# Side-chain changes in a nanobody designed against hydantoin racemase

The target was hydantoin racemase from Oceanisphaera.

Target sequence, possibly a single domain: MLILEELTIKHLILINPNGNSDATAAMVEQAQNVLGPNVRVTGKTNTQAPTLLATPADMQLAEQGVLALGLQAAQALTDLEKTGAIIIAAFSDPGLLELRAQVSMPVLGIGESALLEAAALYDRFGIVTITPDADLLASFDDQTQALGLSDQYCGARVTEGDAQLLLASTELLDAALSAAIRESMMDGAQAIILGGGPLSAAAARLQSQFDVPLINPVAAAARAAFKD

Starting nanobody, numbered sequentially rather than by an antibody scheme: DVQLQESGGGLVQAGGSLRLSCAASGSFYSADLAGWWRQAPGKEREFVARIVFGDIRRLADSVKGRFTISIDSAENTLALQMNRLKPEDTAVYYCFAYRYGSYWGQGTQVTVSS

Modelled complex:
């Protein structure tokens, strides 16, 4: 005898394009909190990539892993006849368009989801990130331009200090993010995206310190995943 | 690929109204973002109005209270209702949609005579 509750349960597969399994677990928790108990969130970590995606070579490994893990997840959902969606949990959305073209369920990027949410709700927005890499920063410009959002975009601000050291200490990370958030507010941002999957929890921790919304990209993607 | 075609442009006296429509080969309800931009002679293209999927609408400050953006589900068209038109609204108006890529229409001319 079938249980009707299984027919209503949705599945979210969160793919971390980098190799940081602790970050994957944190992002799964954030997505699960947004979606509640009627969606089952499962994380997949791309162990072939480094724990921080800082270079173009890192992005190639991220794209390869997203495609491999994403195709496996999509096939599993299809074989089991489960309703699902896939989130690519790096702000540059590596492999997004390629995977989306090959599967039948929704595939969302946390980058595009955060940008669309910011543009819908606020007149001006900025991005704050911990990675100073010029190619990643250029990808923010490319993503905003591709979505037609350059008129609302204030640019990106990068935290001071080494990204790996910041990620190892919540206290150091939050202090550096707070400083960069203030700089983005001085640029005119009325909402600030914390640009990167590893930063997914920081928005909630820091929000009470600021009168402007801090957008959690994982949360934005989760909110969008089952909309049609 | 999504193809967009604008209609409804033309010549109108100041204070008048026009309704622009944009037809798409795909559904506007499934677009992540759809909207209208305009370009006056010698100026850069500027944002006019947009809808983000989930019915959230934004309008440029220069057109708030005068323009309304909507999706007509029966005809699958994106509409821009333009009221109390001013000469400075004279421009080519472009339909824009984002879903799996950026798509622009060819534009329709709106001319507001003083």
């Amino acid at each position: 005898m079938l249980i009707l509750e299984e027919l209503t349960i949705k599945h979210l597969i969160l793919i971390n394009p980098n190799g940081n399994s602790d970050a994957t677990a944190a992002m799964v928790e954030q997505a699960q909190n947004v979606l509640g108990p009627n969606v089952r969130v499962t994380g997949k970590t791309n162990t072939q990539a480094p724990t921080l995606l800082a270079t173009p070579a890192d992005m190639q490994l991220a794209e390869q892993g997203v495609l491999a893990l994403g195709l496996q997840a999509a096939q599993a959902l299809t074989d089991l006849e489960k309703t699902g969606a896939i989130i690519i949990a790096a702000f540059s959305d590596p492999g997004l368009l390629e995977l989306r073209a090959q599967v039948s369920m929704p595939v969302l990027g946390i980058g595009e989801s955060a940008l669309l949410e910011a543009a819908a709700l606020y007149d001006r927005f900025g991005i704050v990130t911990i990675t100073p890499d010029a190619d990643l920063l250029a990808s923010f410009d490319d993503q905003t331009q591709a979505l037609g959002l350059s008129d609302q975009y204030c640019g990106a601000r990068v935290t001071e200090g080494d990204a790996q050291l910041l990620l190892a200490s919540t206290e150091l990370l939050d202090a550096a993010l707070s400083a960069a958030i203030r700089e983005s507010m001085m640029d005119g941002a009325q909402a600030i995206i914390l640009g990167g999957g590893p930063l997914s929890a920081a928005a909630a921790r820091l929000q009470s310190q600021f009168d402007v919304p801090l957008i959690n990209p994982v949360a934005a993607a989760a909110r969008a995943a089952f909309k049609d | 690929d999504v193809q967009l075609q604008e209609s409804g442009g033309g010549l109108v006296q100041a204070g008048g109204s026009l309704r622009l429509s944009c037809a798409a080969s795909g559904s506007f309800y499934s677009a992540d973002l759809a909207g209208w931009w305009r370009q006056a002679p010698g100026k850069e293209r500027e944002f006019v109005a947009r809808i983000v999927f989930g019915d959230i609408r934004r309008l440029a400050d220069s057109v708030k209270g005068r323009f309304t953006i909507s999706i007509d589900s029966a005809e699958n068209t994106l509409a821009l209702q333009m009221n109390r038109l001013k000469p400075e609204d004279t421009a080519v108006y472009y339909c824009f949609a984002y879903r799996y890529g950026s798509y622009w229409g060819q534009g329709t001319q709106v001319t507001v005579s003083s």

Every structure and every effect on binding described here came from computation, not from experiment.

Mutant 1. The nanobody received L33→R in its CDR1 loop and R58→N in CDR2. What the old residues touched was unknown, because the starting design could not be placed reliably on the target. Modeling suggested that the pair loosened binding relative to the start. The mutant's placement was also uncertain, so no contact explained the loss.

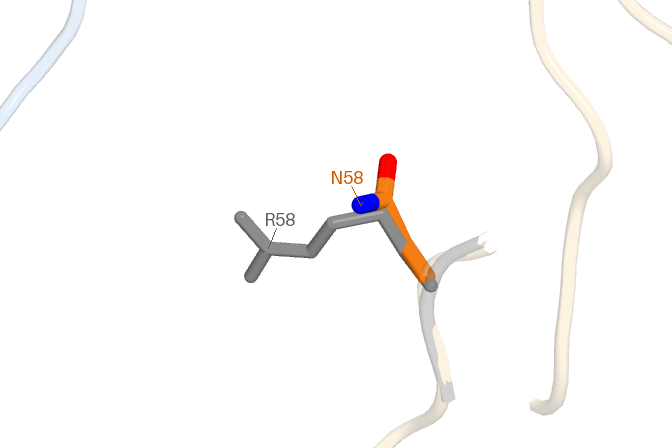
R58→N, with the old binder laid onto the new pose and no target residue near enough to draw; close-ups show old side chains in gray, new ones in orange and target residues in blue. Here and below, any dashes link polar atoms that lie close in one sampled model; only those that persist from model to model count as bonds in the text.

Mutant 2. V52→L and R58→S lengthened one CDR2 side chain and removed the charge of another, both without known partners. This variant was predicted to bind worse than the start. It gave no dependable pose, and the effects of the two changes could not be separated.

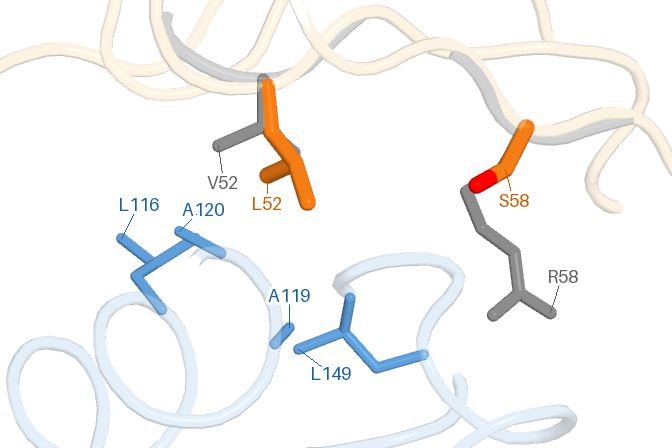
V52→L and R58→S with target L116, A119, A120 and L149, the old binder laid onto the new pose.

Mutant 3. S102→V replaced a small CDR3 hydroxyl side chain, its contacts undefined, with a branched hydrocarbon. The change seemed to hurt predicted binding relative to the start. The hydroxyl may have mattered, but the modeled complex was too uncertain to show how.

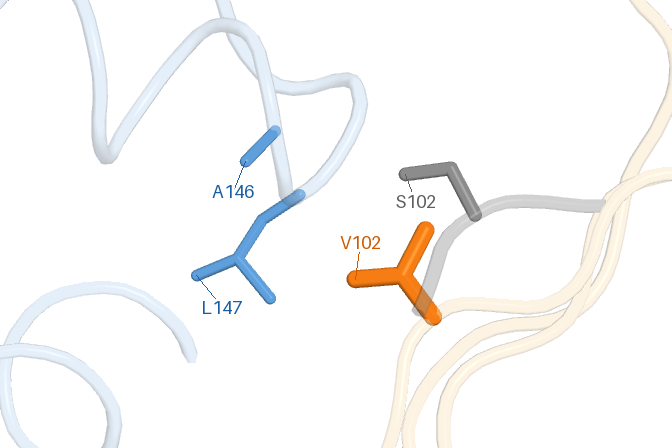
S102→V with target A146 and L147.

Mutant 4. I56→P put proline in place of a CDR2 isoleucine whose contacts were likewise unresolved. In computed binding, the mutant underperformed the start. No trustworthy pose emerged, although proline restricts the backbone and might have distorted the loop.

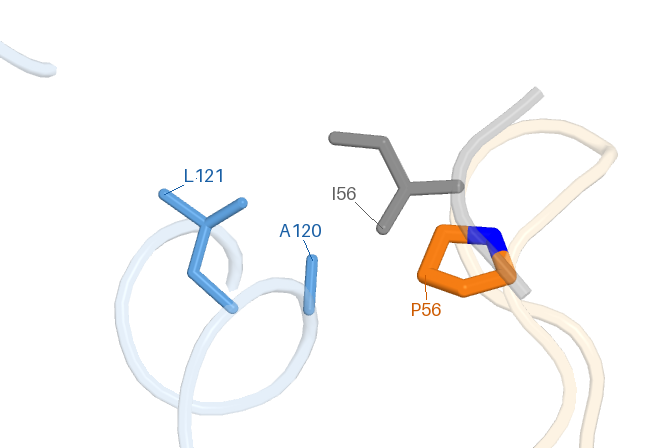
I56→P with target A120 and L121.

Mutant 5. Y98→F removed the hydroxyl from a CDR3 tyrosine of unknown contacts while keeping its ring. The model suggested looser binding than for the start. The pose remained unsettled, but so narrow a change hinted that the hydroxyl itself was useful.

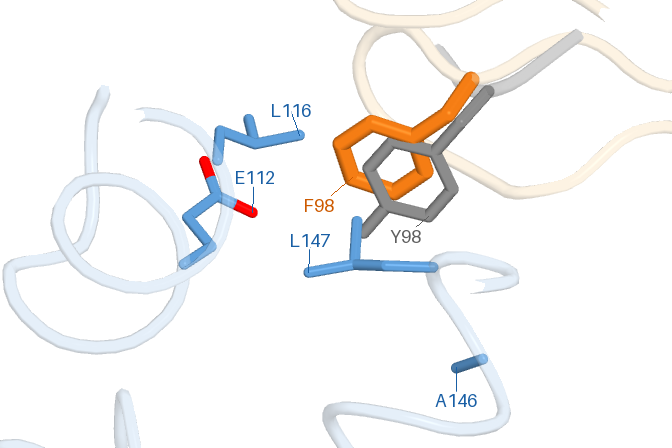
Y98→F with target E112, L116, A146 and L147.

Mutant 6. Y98→K exchanged the same tyrosine for a flexible, positively charged chain. The variant was expected to bind worse than the start. Its contacts could not be assigned; by inference, a charged amine was no substitute for a ring bearing a hydroxyl.

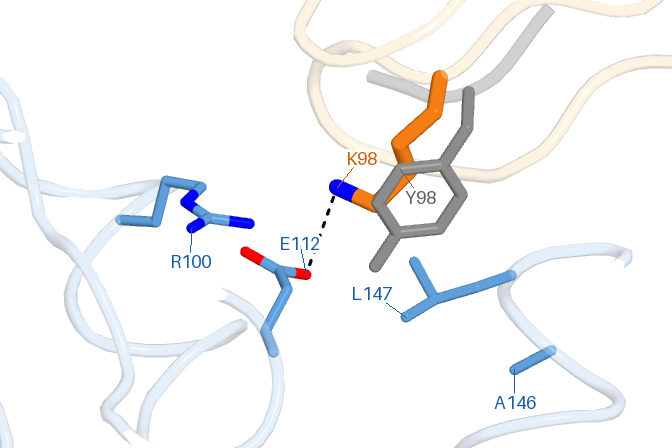
Y98→K with target R100, E112, A146 and L147.

Mutant 7. S102→F placed a large aromatic ring at the CDR3 serine. The change appeared to harm modeled binding compared with the start. There was again no reliable pose, but the valine and phenylalanine results together suggested a preference for a small or polar residue here.

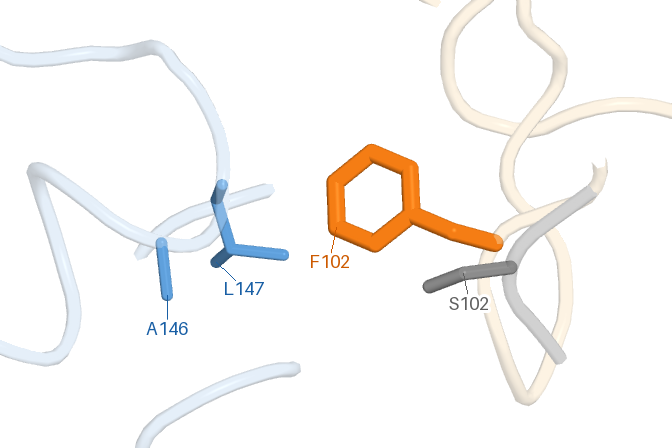
S102→F with target A146 and L147, the old binder laid onto the new pose.

Mutant 8. L33→I moved a branch point in CDR1, and Y98→S removed the ring from the CDR3 tyrosine. The pair fell short of the start in predicted binding. With no credible contacts before or after, neither change could be singled out.

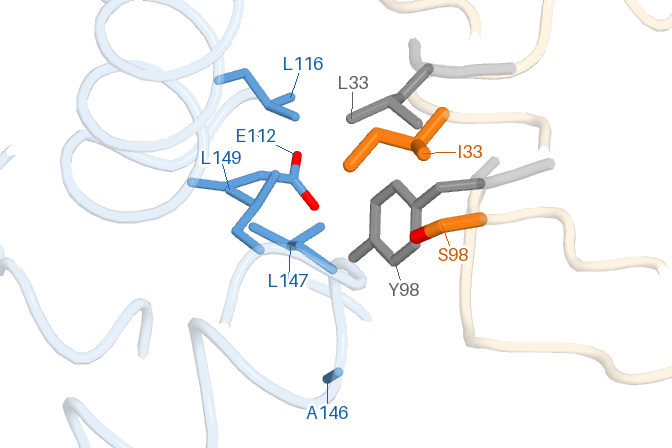
L33→I and Y98→S with target E112, L116, A146, L147 and L149.

Mutant 9. Y98→N and S102→V altered two CDR3 residues whose partners remained undefined. Modeling indicated weaker binding than for the start, which stayed the best design so far. The uncertain pose offered no explanation, though S102→V had already been unfavorable alone.

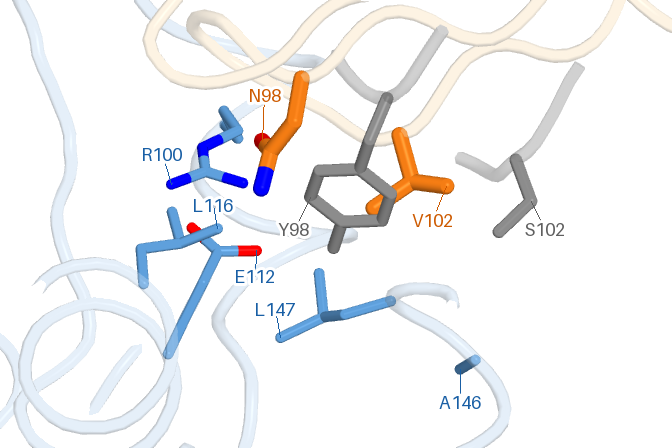
Y98→N and S102→V with target R100, E112, L116, A146 and L147.

Mutant 10. V52→I added one carbon to the CDR2 valine, which had no established contacts. The variant was predicted to bind far better than the start and became the best design so far. The nanobody now took a well-defined pose, with I52 resting against target A119 and A120. These alanines offer little bulk on their helix, and the longer side chain probably reached them more fully. Leucine has the same size but branches differently; it had appeared only alongside R58→S, so its own effect was unknown.

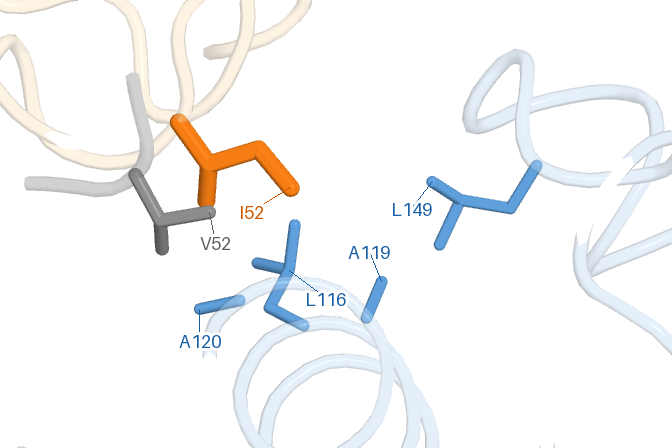
V52→I with target L116, A119, A120 and L149.

Mutant 11. R99→D and Y100→W were made in CDR3 of the I52 design. Binder R99 had formed a backbone hydrogen bond with target R100, despite their neighboring positive charges, and binder Y100 had lain against that same arginine. The changes seemed to hurt predicted binding severely and were dropped. The defined pose was lost, even though aspartate might have been expected to complement the target's charge. Either change could have upset the loop's fit.

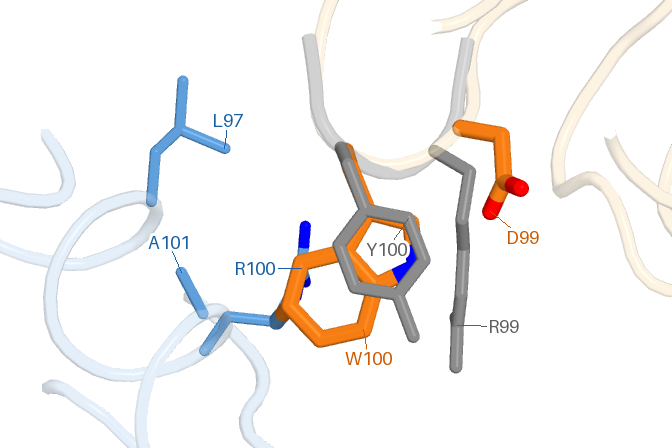
R99→D and Y100→W with target L97, R100 and A101.

Mutant 12. R50→K was made in CDR2 of the I52 design. The arginine had formed a salt bridge with target D151, hydrogen-bonded to Q152 and the G148 backbone, and leaned on L149. In computed binding, the mutant far outperformed the best design so far and replaced it. Lysine kept the polar interactions but gave up the packing on L149. Elsewhere, binder L33 left target L116, and binder R99 lost both its hydrogen bond and its close approach to target R100. The slimmer lysine may have let the nanobody settle with less charge repulsion, though the contacts alone did not explain so large a gain.

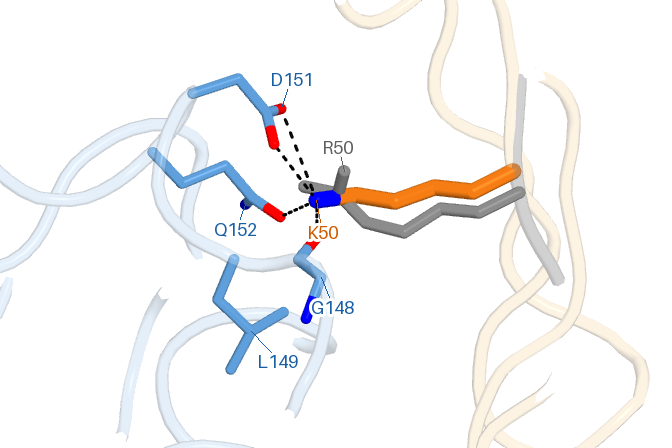
R50→K with target G148, L149, D151 and Q152.

Mutant 13. L33→M was introduced into the design carrying K50 and I52, where the CDR1 leucine lay against target L149. The modeled complex suggested looser binding, and leucine was retained. Methionine met target G148 instead. A flexible chain against a glycine probably offered poorer hydrophobic packing than one leucine against another.

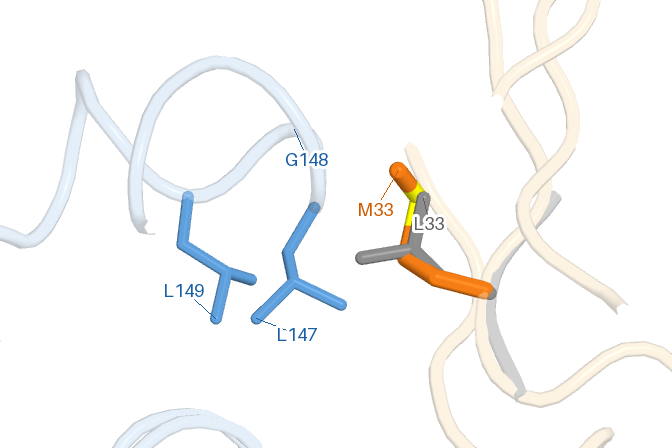
L33→M with target L147, G148 and L149.

Mutant 14. L33→I, this time alone, replaced the same leucine beside target L149. The variant was predicted to bind about as well as the best design so far, which stayed unchanged. Isoleucine contacted target L116, apparently trading one leucine partner for another of similar worth.

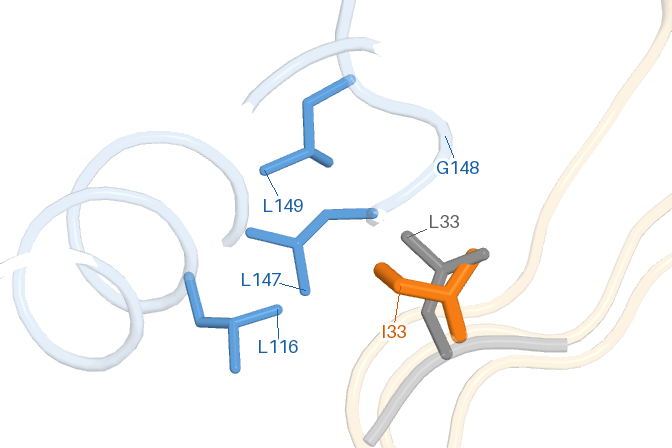
L33→I with target L116, L147, G148 and L149.

Mutant 15. L33→D put a carboxylate where the binder's leucine had touched target L149. The change appeared to damage predicted binding greatly and was not kept. The nanobody could no longer be placed with confidence, plausibly because a charge is costly to bury among the target's leucines.

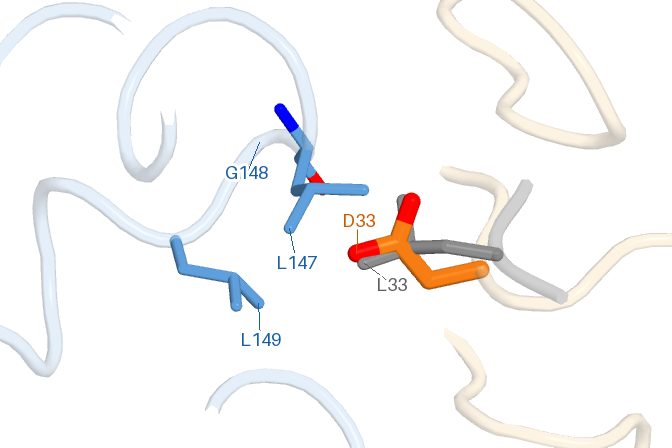
L33→D with target L147, G148 and L149.

Mutant 16. L33→V and F53→W were added to the design carrying K50 and I52. Binder L33 had touched target L149, while F53 in CDR2 had covered target L116 and A120. The pair outperformed the best design so far in predicted binding and was kept. V33 only grazed target L116, L147 and L149, whereas W53 held the phenylalanine's partners and also reached E117. The broader ring may have covered more of the helix, perhaps with valine making room, but neither change was tried alone.

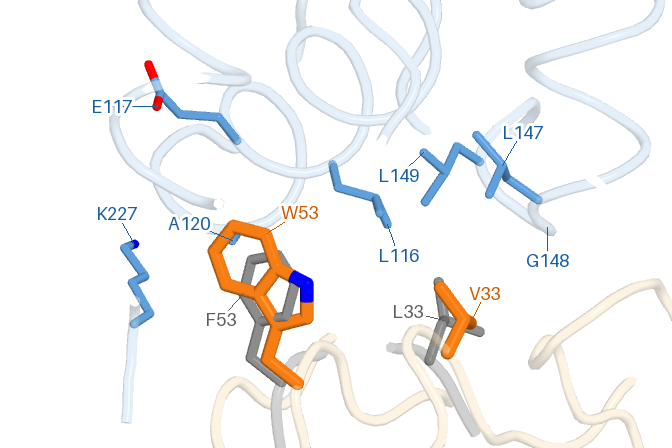
L33→V and F53→W with target L116, E117, A120, L147, G148, L149 and K227.

The best design overall carried L33→V, R50→K, V52→I and F53→W. It had a confidently modeled interface and was predicted to bind far better than the start.

Final sequence: DVQLQESGGGLVQAGGSLRLSCAASGSFYSADVAGWWRQAPGKEREFVAKIIWGDIRRLADSVKGRFTISIDSAENTLALQMNRLKPEDTAVYYCFAYRYGSYWGQGTQVTVSS

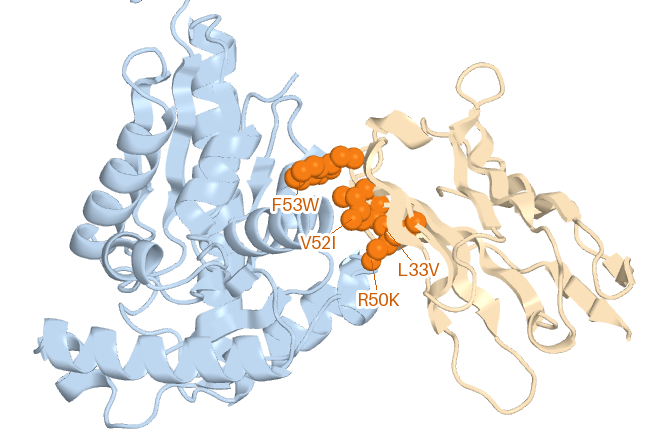
The whole final complex, with the target in pale blue, the binder in pale orange and the side chains that differ from the start as orange spheres.

Against this target, the predictions favored hydrophobic cover for the helical surface at L116, A119 and A120, supplied by isoleucine at binder position 52 and an aromatic ring at 53, with I56 alongside. They preferred lysine to arginine at binder position 50, facing target D151, Q152 and the G148 backbone. In the final model, binder R58 made a salt bridge with target D123 and hydrogen bonds to the backbone of A119, A120 and Y122. Framework residues W37 and F47 rested on target G148 and D151, respectively.

In CDR3, the predictions favored keeping tyrosine at 98 and serine at 102, although alternatives were tried only in the poorly placed starting design. In the final model, Y98 hydrogen-bonded to target E112 and lay against A146 and L147, while S102 bonded to the A146 backbone. Binder position 33 was best served by a branched aliphatic side chain. The predictions argued against aspartate or methionine at 33, proline at 56, hydrophobic replacements at 102, and the combination of aspartate at 99 with tryptophan at 100.